# Stepwise replacements in a nanobody directed at a Bacteroidia galectin

Target, a galectin from Bacteroidia (possibly one domain of it): MVLSFNQNFPEKIINGTKIHTIHQDTTGRWKAGMKIQFATGARTEAYNQFHEAECTGVQDIEIRYTDMRGAVEIYIDGKHLGTWHRFMPPRSVNVADVLRLAVNDGFEGVTEFLNWFQRDFKGKVIHWTDVRY

Starting nanobody, numbered sequentially rather than by an antibody scheme: EVQLVESGGGLVQPGGSLRLSCTASGMDFRYDNMGWYRQAPGNQRELAATISGGGGTYYADSVKGRFTISRDKNTVYLQMNSLKPEDTAVYYCHLEDIRDDPYGKDYWGQGTQVTVSS

Modelled complex:
């Protein structure tokens, strides 16, 4: 199955720093054993498949913005991974686990990750390695 | 404007065949993932078959060996052979947004009725 990526993610997929992607998967179709075809330029004449891997599994993810104080909760498979406090960093919980998720998804850190997922989100972590959360 | 237009549903006897088609318009979707989902009365919508832009195919266990999915650019086909009463459902064409937008959305056809009855 095809997934298309923006400018800097293709390089990170090839060099192994991006080891999963987070997708809505509203139908729940992604599962272990599916071939992942990595592309750029979806819906354009510049379309290009640059890589392939096998989906090794999926995990449910929920990103929940809780209030005006900038707290963001992250759940994997219904289990609390961590909480990031944008304005009160010492109140953050399991910061290392949240950072690991963000870096493994190809971001420089949690701030960039949450600039990308800037409101409530439910979906899947689509894996092509053995890393799990 | 994106539109998915389905055709080919109908009434058929057990053991019969039907061929569904769906054309996506509005953009070049040659490489997007397309497929067919089905929903019988009282049930949740379930995957029947899917095909990637690269031609990889995946089937629900309940239809393997009887259904064949294929595509020609923006048009996806489902050849349904050896139809059984349990294949009776509304069949929906599906187009998965493959772009890297966490808040993008998929597209669905209006559905075509398939009825397998004596």

All structures and binding effects described here were predicted by computation, and none was measured.

## Step 1: Gly56→Ile + Tyr58→Asp

In CDR2 of the starting nanobody, Gly56 only grazed target Met1. Binder Tyr58 lay against target Met1 and Met34 and hydrogen-bonded to the Lys35 backbone. With both replaced, predicted affinity was higher, and the variant became the current lead.

Ile56 rested on target Lys35 and Gln37, while Asp58 traded the tyrosine's contacts for a salt bridge to target Lys31. The surface added by isoleucine may have helped, but this step alone could not separate the two replacements.

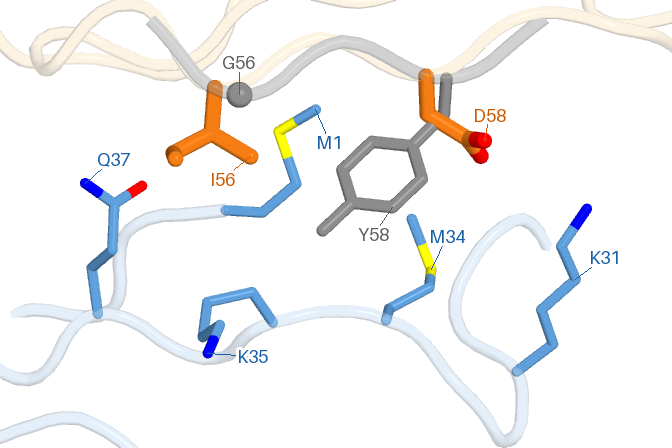
Gly56→Ile + Tyr58→Asp, with old side chains in gray, new ones in orange, and target Met1, Lys31, Met34, Lys35 and Gln37 in blue. Only one of the repeated predictions is pictured each time, with dashes for its possible hydrogen bonds; the text goes by what most predictions agree on, which may be fewer bonds.

## Step 2: Arg99→Leu

Arg99 in CDR3 leaned on target Arg43, bringing two positive charges together. Its replacement by leucine was predicted to be beneficial and was carried forward.

Leu99 still lay against Arg43, and its backbone hydrogen-bonded to target His23. Elsewhere, binder Asp97 gained contacts with His23, while Thr50 and Ser52 parted from target Met1. Leucine probably preserved useful packing while relieving charge repulsion.

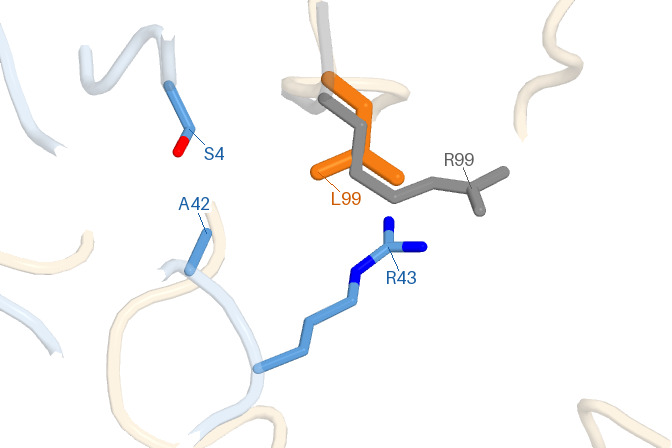
Arg99→Leu beside target Ser4, Ala42 and Arg43.

## Step 3: Asp58→Tyr

In the current lead, binder Asp58 no longer had a consistent partner on the target. Predicted affinity increased when tyrosine was restored, giving a new lead that retained Ile56 and Leu99.

Tyr58 again covered target Met1 and Met34 and bonded to the Lys35 backbone, and binder Thr50 and Ser52 returned to Met1. An aromatic ring presumably suited these nonpolar methionines better than a short carboxylate did, suggesting that the gain in step 1 came despite Asp58.

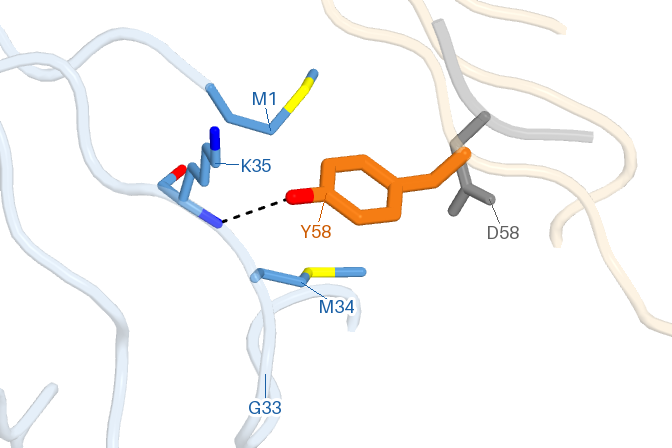
Asp58→Tyr with target Met1, Gly33, Met34 and Lys35.

## Step 4: Phe29→Tyr + Glu96→Gln

Phe29 in CDR1 rested on target Arg43, and Glu96 in CDR3 formed a salt bridge with target Arg29. The double variant was a much poorer predicted binder than the current lead and was set aside.

Tyr29 kept the Arg43 contact, whereas neutral Gln96 touched Arg29 without pairing with its charge. Binder Asp106 took up a salt bridge to that arginine, and Thr50 and Tyr58 lost their packing on target Met1. Losing the Glu96 charge was a plausible cause, although neither replacement was tested alone.

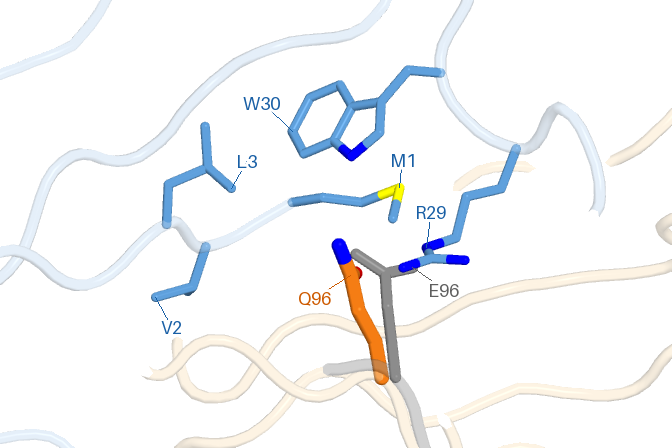
Glu96→Gln among target Met1, Val2, Leu3, Arg29 and Trp30.

## Step 5: Asn33→Ser

Asn33 in CDR1 sat against target Met1 and Val2 and hydrogen-bonded to the Val2 backbone. Predicted affinity fell sharply with serine, leaving the lead unchanged.

Ser33 made only a glancing contact with target Arg29, and binder Ser52 slipped off target Met1. Although serine can also form hydrogen bonds, it was probably too short to reach the target's N-terminal strand.

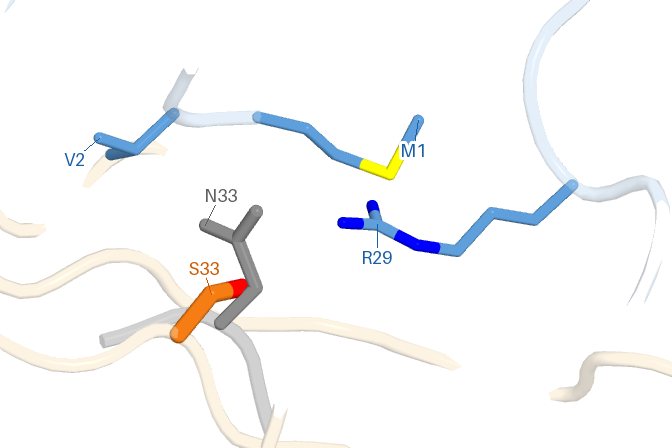
Asn33→Ser near target Met1, Val2 and Arg29.

## Step 6: Asn33→Val + Ile98→Ser

Binder Asn33 held target Met1 and Val2. Ile98 in CDR3 contacted target Val2 and Ala42 and shared a main-chain hydrogen bond with Ser4. Replacing both was predicted to be strongly deleterious, and neither change was kept.

The nanobody shifted on the target, leaving Val33 just brushing Ala42 and Ser98 just brushing Arg43. Binder Phe29, Tyr31 and Asp32 lost their former packing. Weakening two holds on the same strand may have allowed the movement.

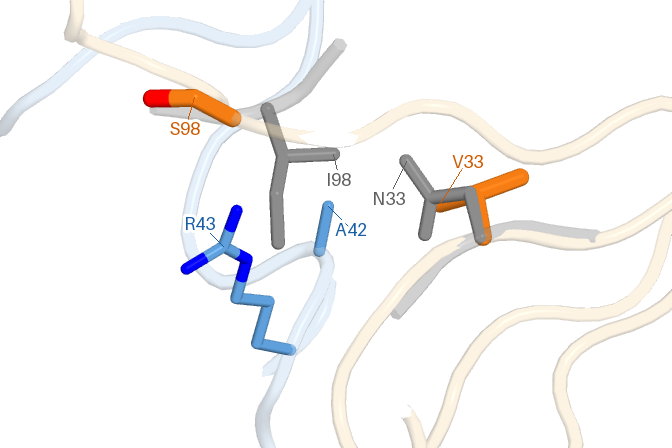
Asn33→Val + Ile98→Ser with target Ala42 and Arg43, the old binder superimposed on the new pose.

## Step 7: Ile98→Ser

Binder Ile98, whose side chain spanned target Val2 and Ala42, was next replaced alone. Predicted affinity was far lower than that of the current lead, so isoleucine stayed.

Ser98 preserved the Val2 contact and the main-chain bond to target Ser4 but did not reach Ala42, and binder Asp100 lost contact with target Phe9. The backbone bond was apparently insufficient without a bulky hydrophobic side chain beside it.

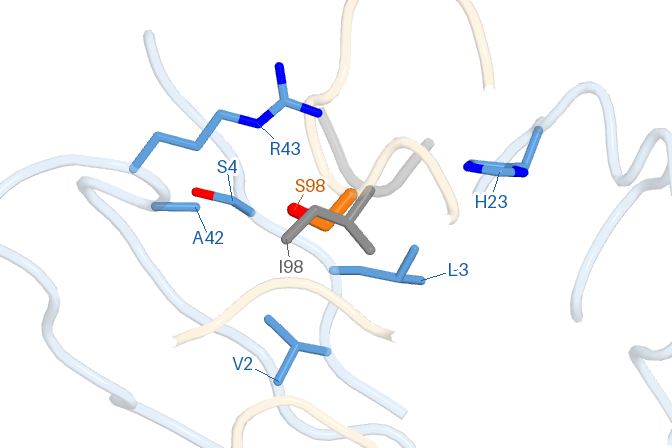
Ile98→Ser with target Val2, Leu3, Ser4, His23, Ala42 and Arg43.

## Step 8: Thr50→Gly

Thr50 in CDR2 touched both Met1 and Arg29 of the target. Glycine made a poorer predicted binder and was not adopted.

Gly50 scarcely reached Arg29. New hydrogen bonds appeared from binder Tyr58 to the Met1 backbone and from Glu96 to target Trp30, but they seemingly did not compensate for the lost threonine packing.

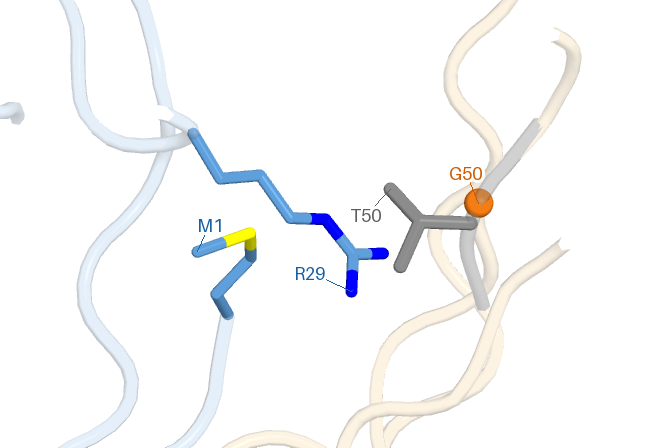
Thr50→Gly next to target Met1 and Arg29.

## Step 9: Leu99→Gly

Binder Leu99 lay against target Arg43. Predicted affinity decreased when its side chain was removed, and the current lead stood.

Gly99 offered only a backbone hydrogen bond to target His23. Together with step 2, this suggested that avoiding a positive charge was only part of leucine's value. Its packing, or a backbone less flexible than glycine's, probably mattered too.

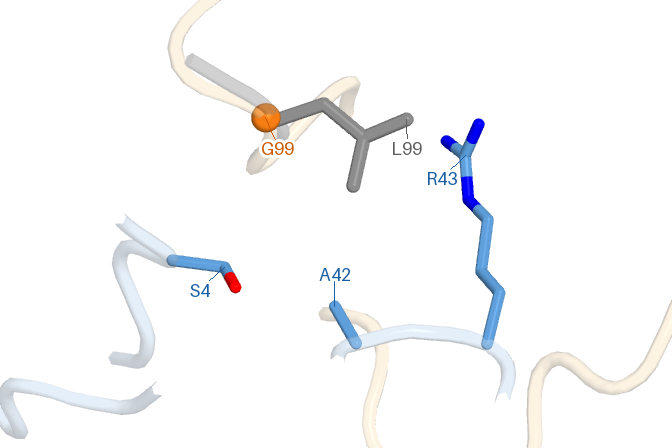
Leu99→Gly beside target Ser4, Ala42 and Arg43.

## Step 10: Asp28→Ser + Gly104→His

Asp28 in CDR1 made marginal contact with target Arg43, and the backbone of Gly104 in CDR3 hydrogen-bonded to target Gln24. With these replacements predicted affinity fell steeply, and both were discarded.

Ser28 remained peripheral. His104 lost the bond to Gln24, as did binder Pro102, and Leu99 came away from target Arg43. A side chain at position 104 may have distorted the loop, though a contribution from Ser28 could not be excluded.

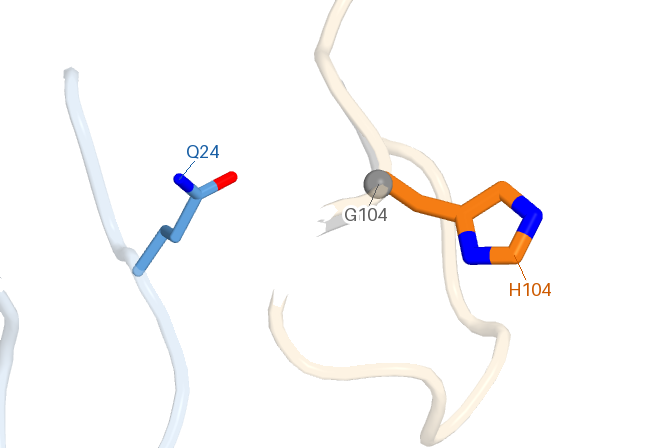
Gly104→His with target Gln24.

## Step 11: Tyr31→Ser

Tyr31 in CDR1 rested against target Tyr47. Serine was predicted to be deleterious and was not retained.

Ser31 still contacted Tyr47 and no other contacts changed, so the contact pattern did not explain the result. The smaller side chain may simply have buried less of the target's ring.

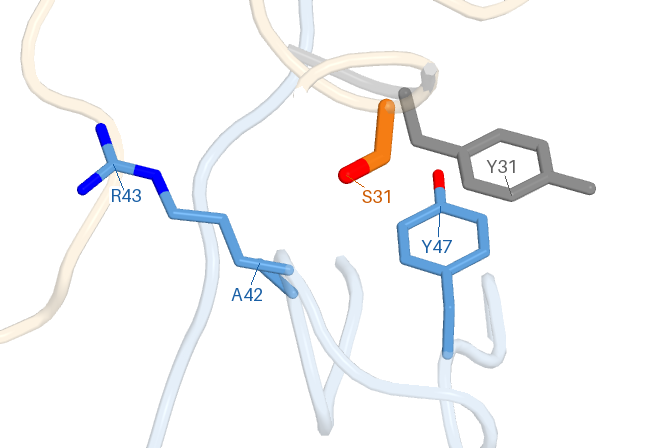
Tyr31→Ser near target Ala42, Arg43 and Tyr47.

## Step 12: Tyr103→Val + Gly104→Thr

Tyr103 in CDR3 nestled against target Phe117, Arg119 and Phe121 and hydrogen-bonded to the backbones of Gln118 and Arg119. Its neighbor Gly104 bonded to target Gln24. The variant's predicted affinity was much lower, and the lead was kept.

No reliable binding arrangement emerged, so new contacts could not be assigned. Loss of the aromatic ring, strain from two β-branched residues, or both may have been responsible.

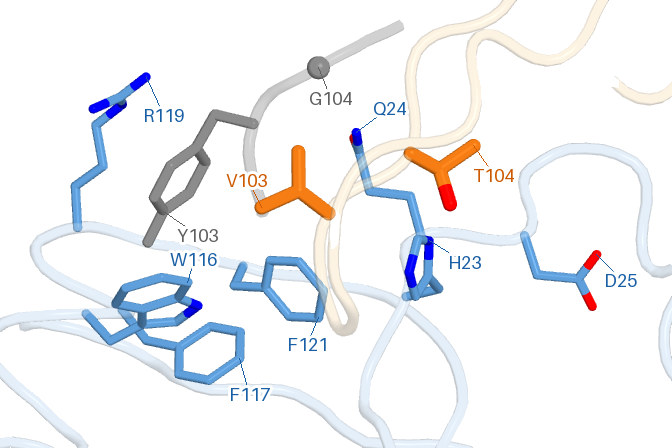
Tyr103→Val + Gly104→Thr overlaid on the earlier design's pose, with target Gln24, Trp116, Phe117, Arg119 and Phe121.

## Step 13: Tyr103→Leu

Binder Tyr103, seated on target Phe117, Arg119 and Phe121, was then replaced alone. Predicted affinity decreased, and tyrosine remained in the current lead.

Leu103 only skimmed target Gln24 and Arg119, losing the contacts with the phenylalanines and the bonds to the target backbone. Hydrophobicity alone seemed unable to substitute for tyrosine's reach, flat ring and hydroxyl group.

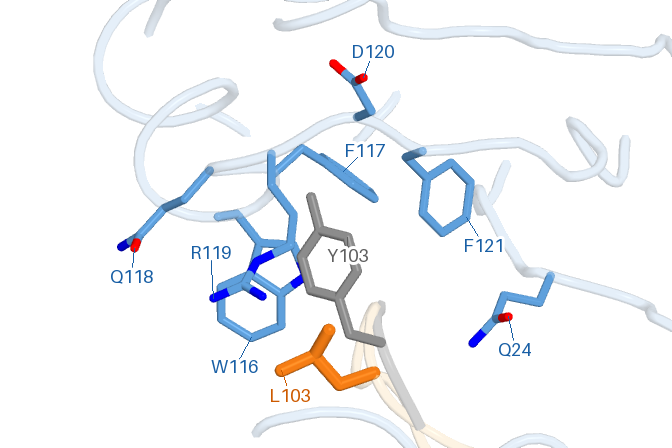
Tyr103→Leu with target Gln24 and the stretch from Trp116 to Phe121.

## Step 14: Asp32→Val + Tyr103→His

Asp32 in CDR1 lay against target Arg43 and formed a salt bridge with it, while binder Tyr103 occupied the target's Phe117 and Phe121 patch. Replacing both gave a far poorer predicted binder, which was dropped.

The nanobody could not be placed with confidence. Valine cannot pair with a charge and histidine is smaller and more polar than tyrosine, so two separate anchors may have weakened together.

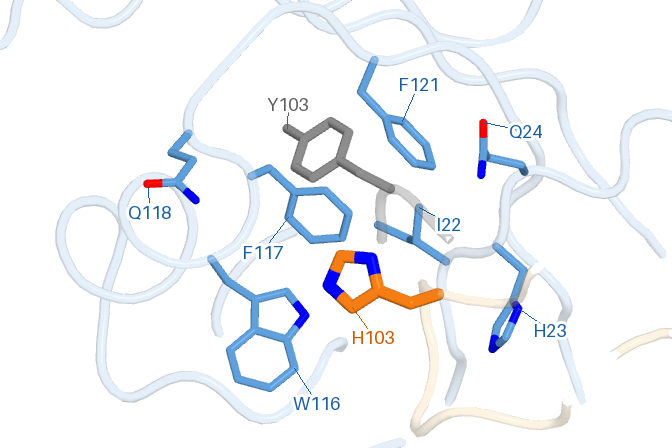
Tyr103→His overlaid on the earlier design's pose, near target His23, Gln24, Trp116, Phe117 and Phe121.

## Step 15: Asp97→Gln

Asp97 in CDR3 touched target His23 and Gln24 only lightly. Glutamine was predicted to be highly deleterious and was not carried forward.

The variant had no dependable pose, and the sparse contacts of Asp97 did not account for so large an effect. The aspartate might have supported the loop's shape or complemented the charge of target Arg43, its salt-bridge partner in the starting design.

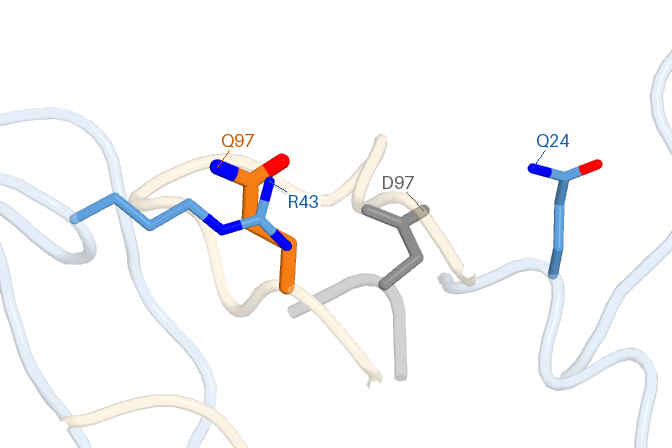
Asp97→Gln overlaid on the earlier design's pose, with target Gln24 and Arg43.

## Step 16: Ile56→Gly + Leu99→Gly

Binder Ile56 covered target Lys35 and Gln37, and Leu99 contacted target Arg43. Without both side chains, predicted affinity fell far below that of the current lead, which was retained.

Gly56 made no persistent contact, Gly99 had only a backbone bond to target His23, and binder Thr50 lost target Met1 and Arg29. The decline exceeded that for Leu99→Gly alone, implying that Ile56 made its own contribution.

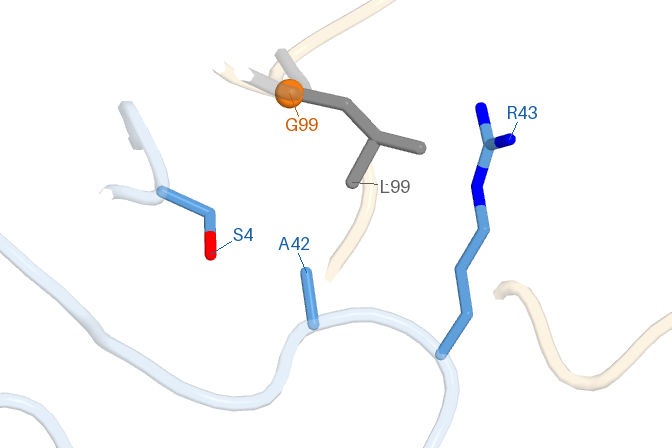
Leu99→Gly in the double variant, with target Ser4, Ala42 and Arg43.

## Final design and target preferences

The best design was the lead from step 3, carrying Gly56→Ile + Arg99→Leu. Its predicted affinity was far higher than the starting nanobody's, and its interface was modeled with confidence.

Final sequence: EVQLVESGGGLVQPGGSLRLSCTASGMDFRYDNMGWYRQAPGNQRELAATISGGGITYYADSVKGRFTISRDKNTVYLQMNSLKPEDTAVYYCHLEDILDDPYGKDYWGQGTQVTVSS

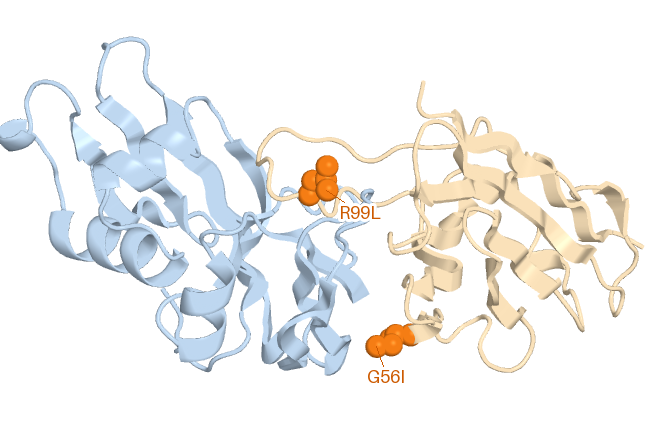
The final complex, with the target in pale blue, the binder in pale orange and the side chains that differ from the start as orange spheres.

The predictions favored a binder that gripped the target's N-terminal strand through the hydrogen-bonding amide of Asn33 and the hydrophobic bulk of Ile98, with the backbones of Ile98 and Asp100 bonded to target Ser4. In CDR2, they favored Thr50, aliphatic Ile56 and aromatic Tyr58 over the target surface around Met1, Met34, Lys35 and Gln37. The target's aromatic patch of Trp116, Phe117 and Phe121 was covered by binder Pro102 and Tyr103, with tyrosine preferred to leucine at 103. Near target Arg43, binder position 99 did best with an uncharged, nonpolar side chain, while Asp32 supplied the counter-charge and Tyr31 met target Tyr47.

The predictions argued against a positive charge beside target Arg43, against trimming packed side chains to glycine or serine, and against replacing binder Asp97 despite its light contacts. Less certainly, because they were changed only alongside other residues, binder Asp32, Glu96 and Gly104 also appeared worth preserving.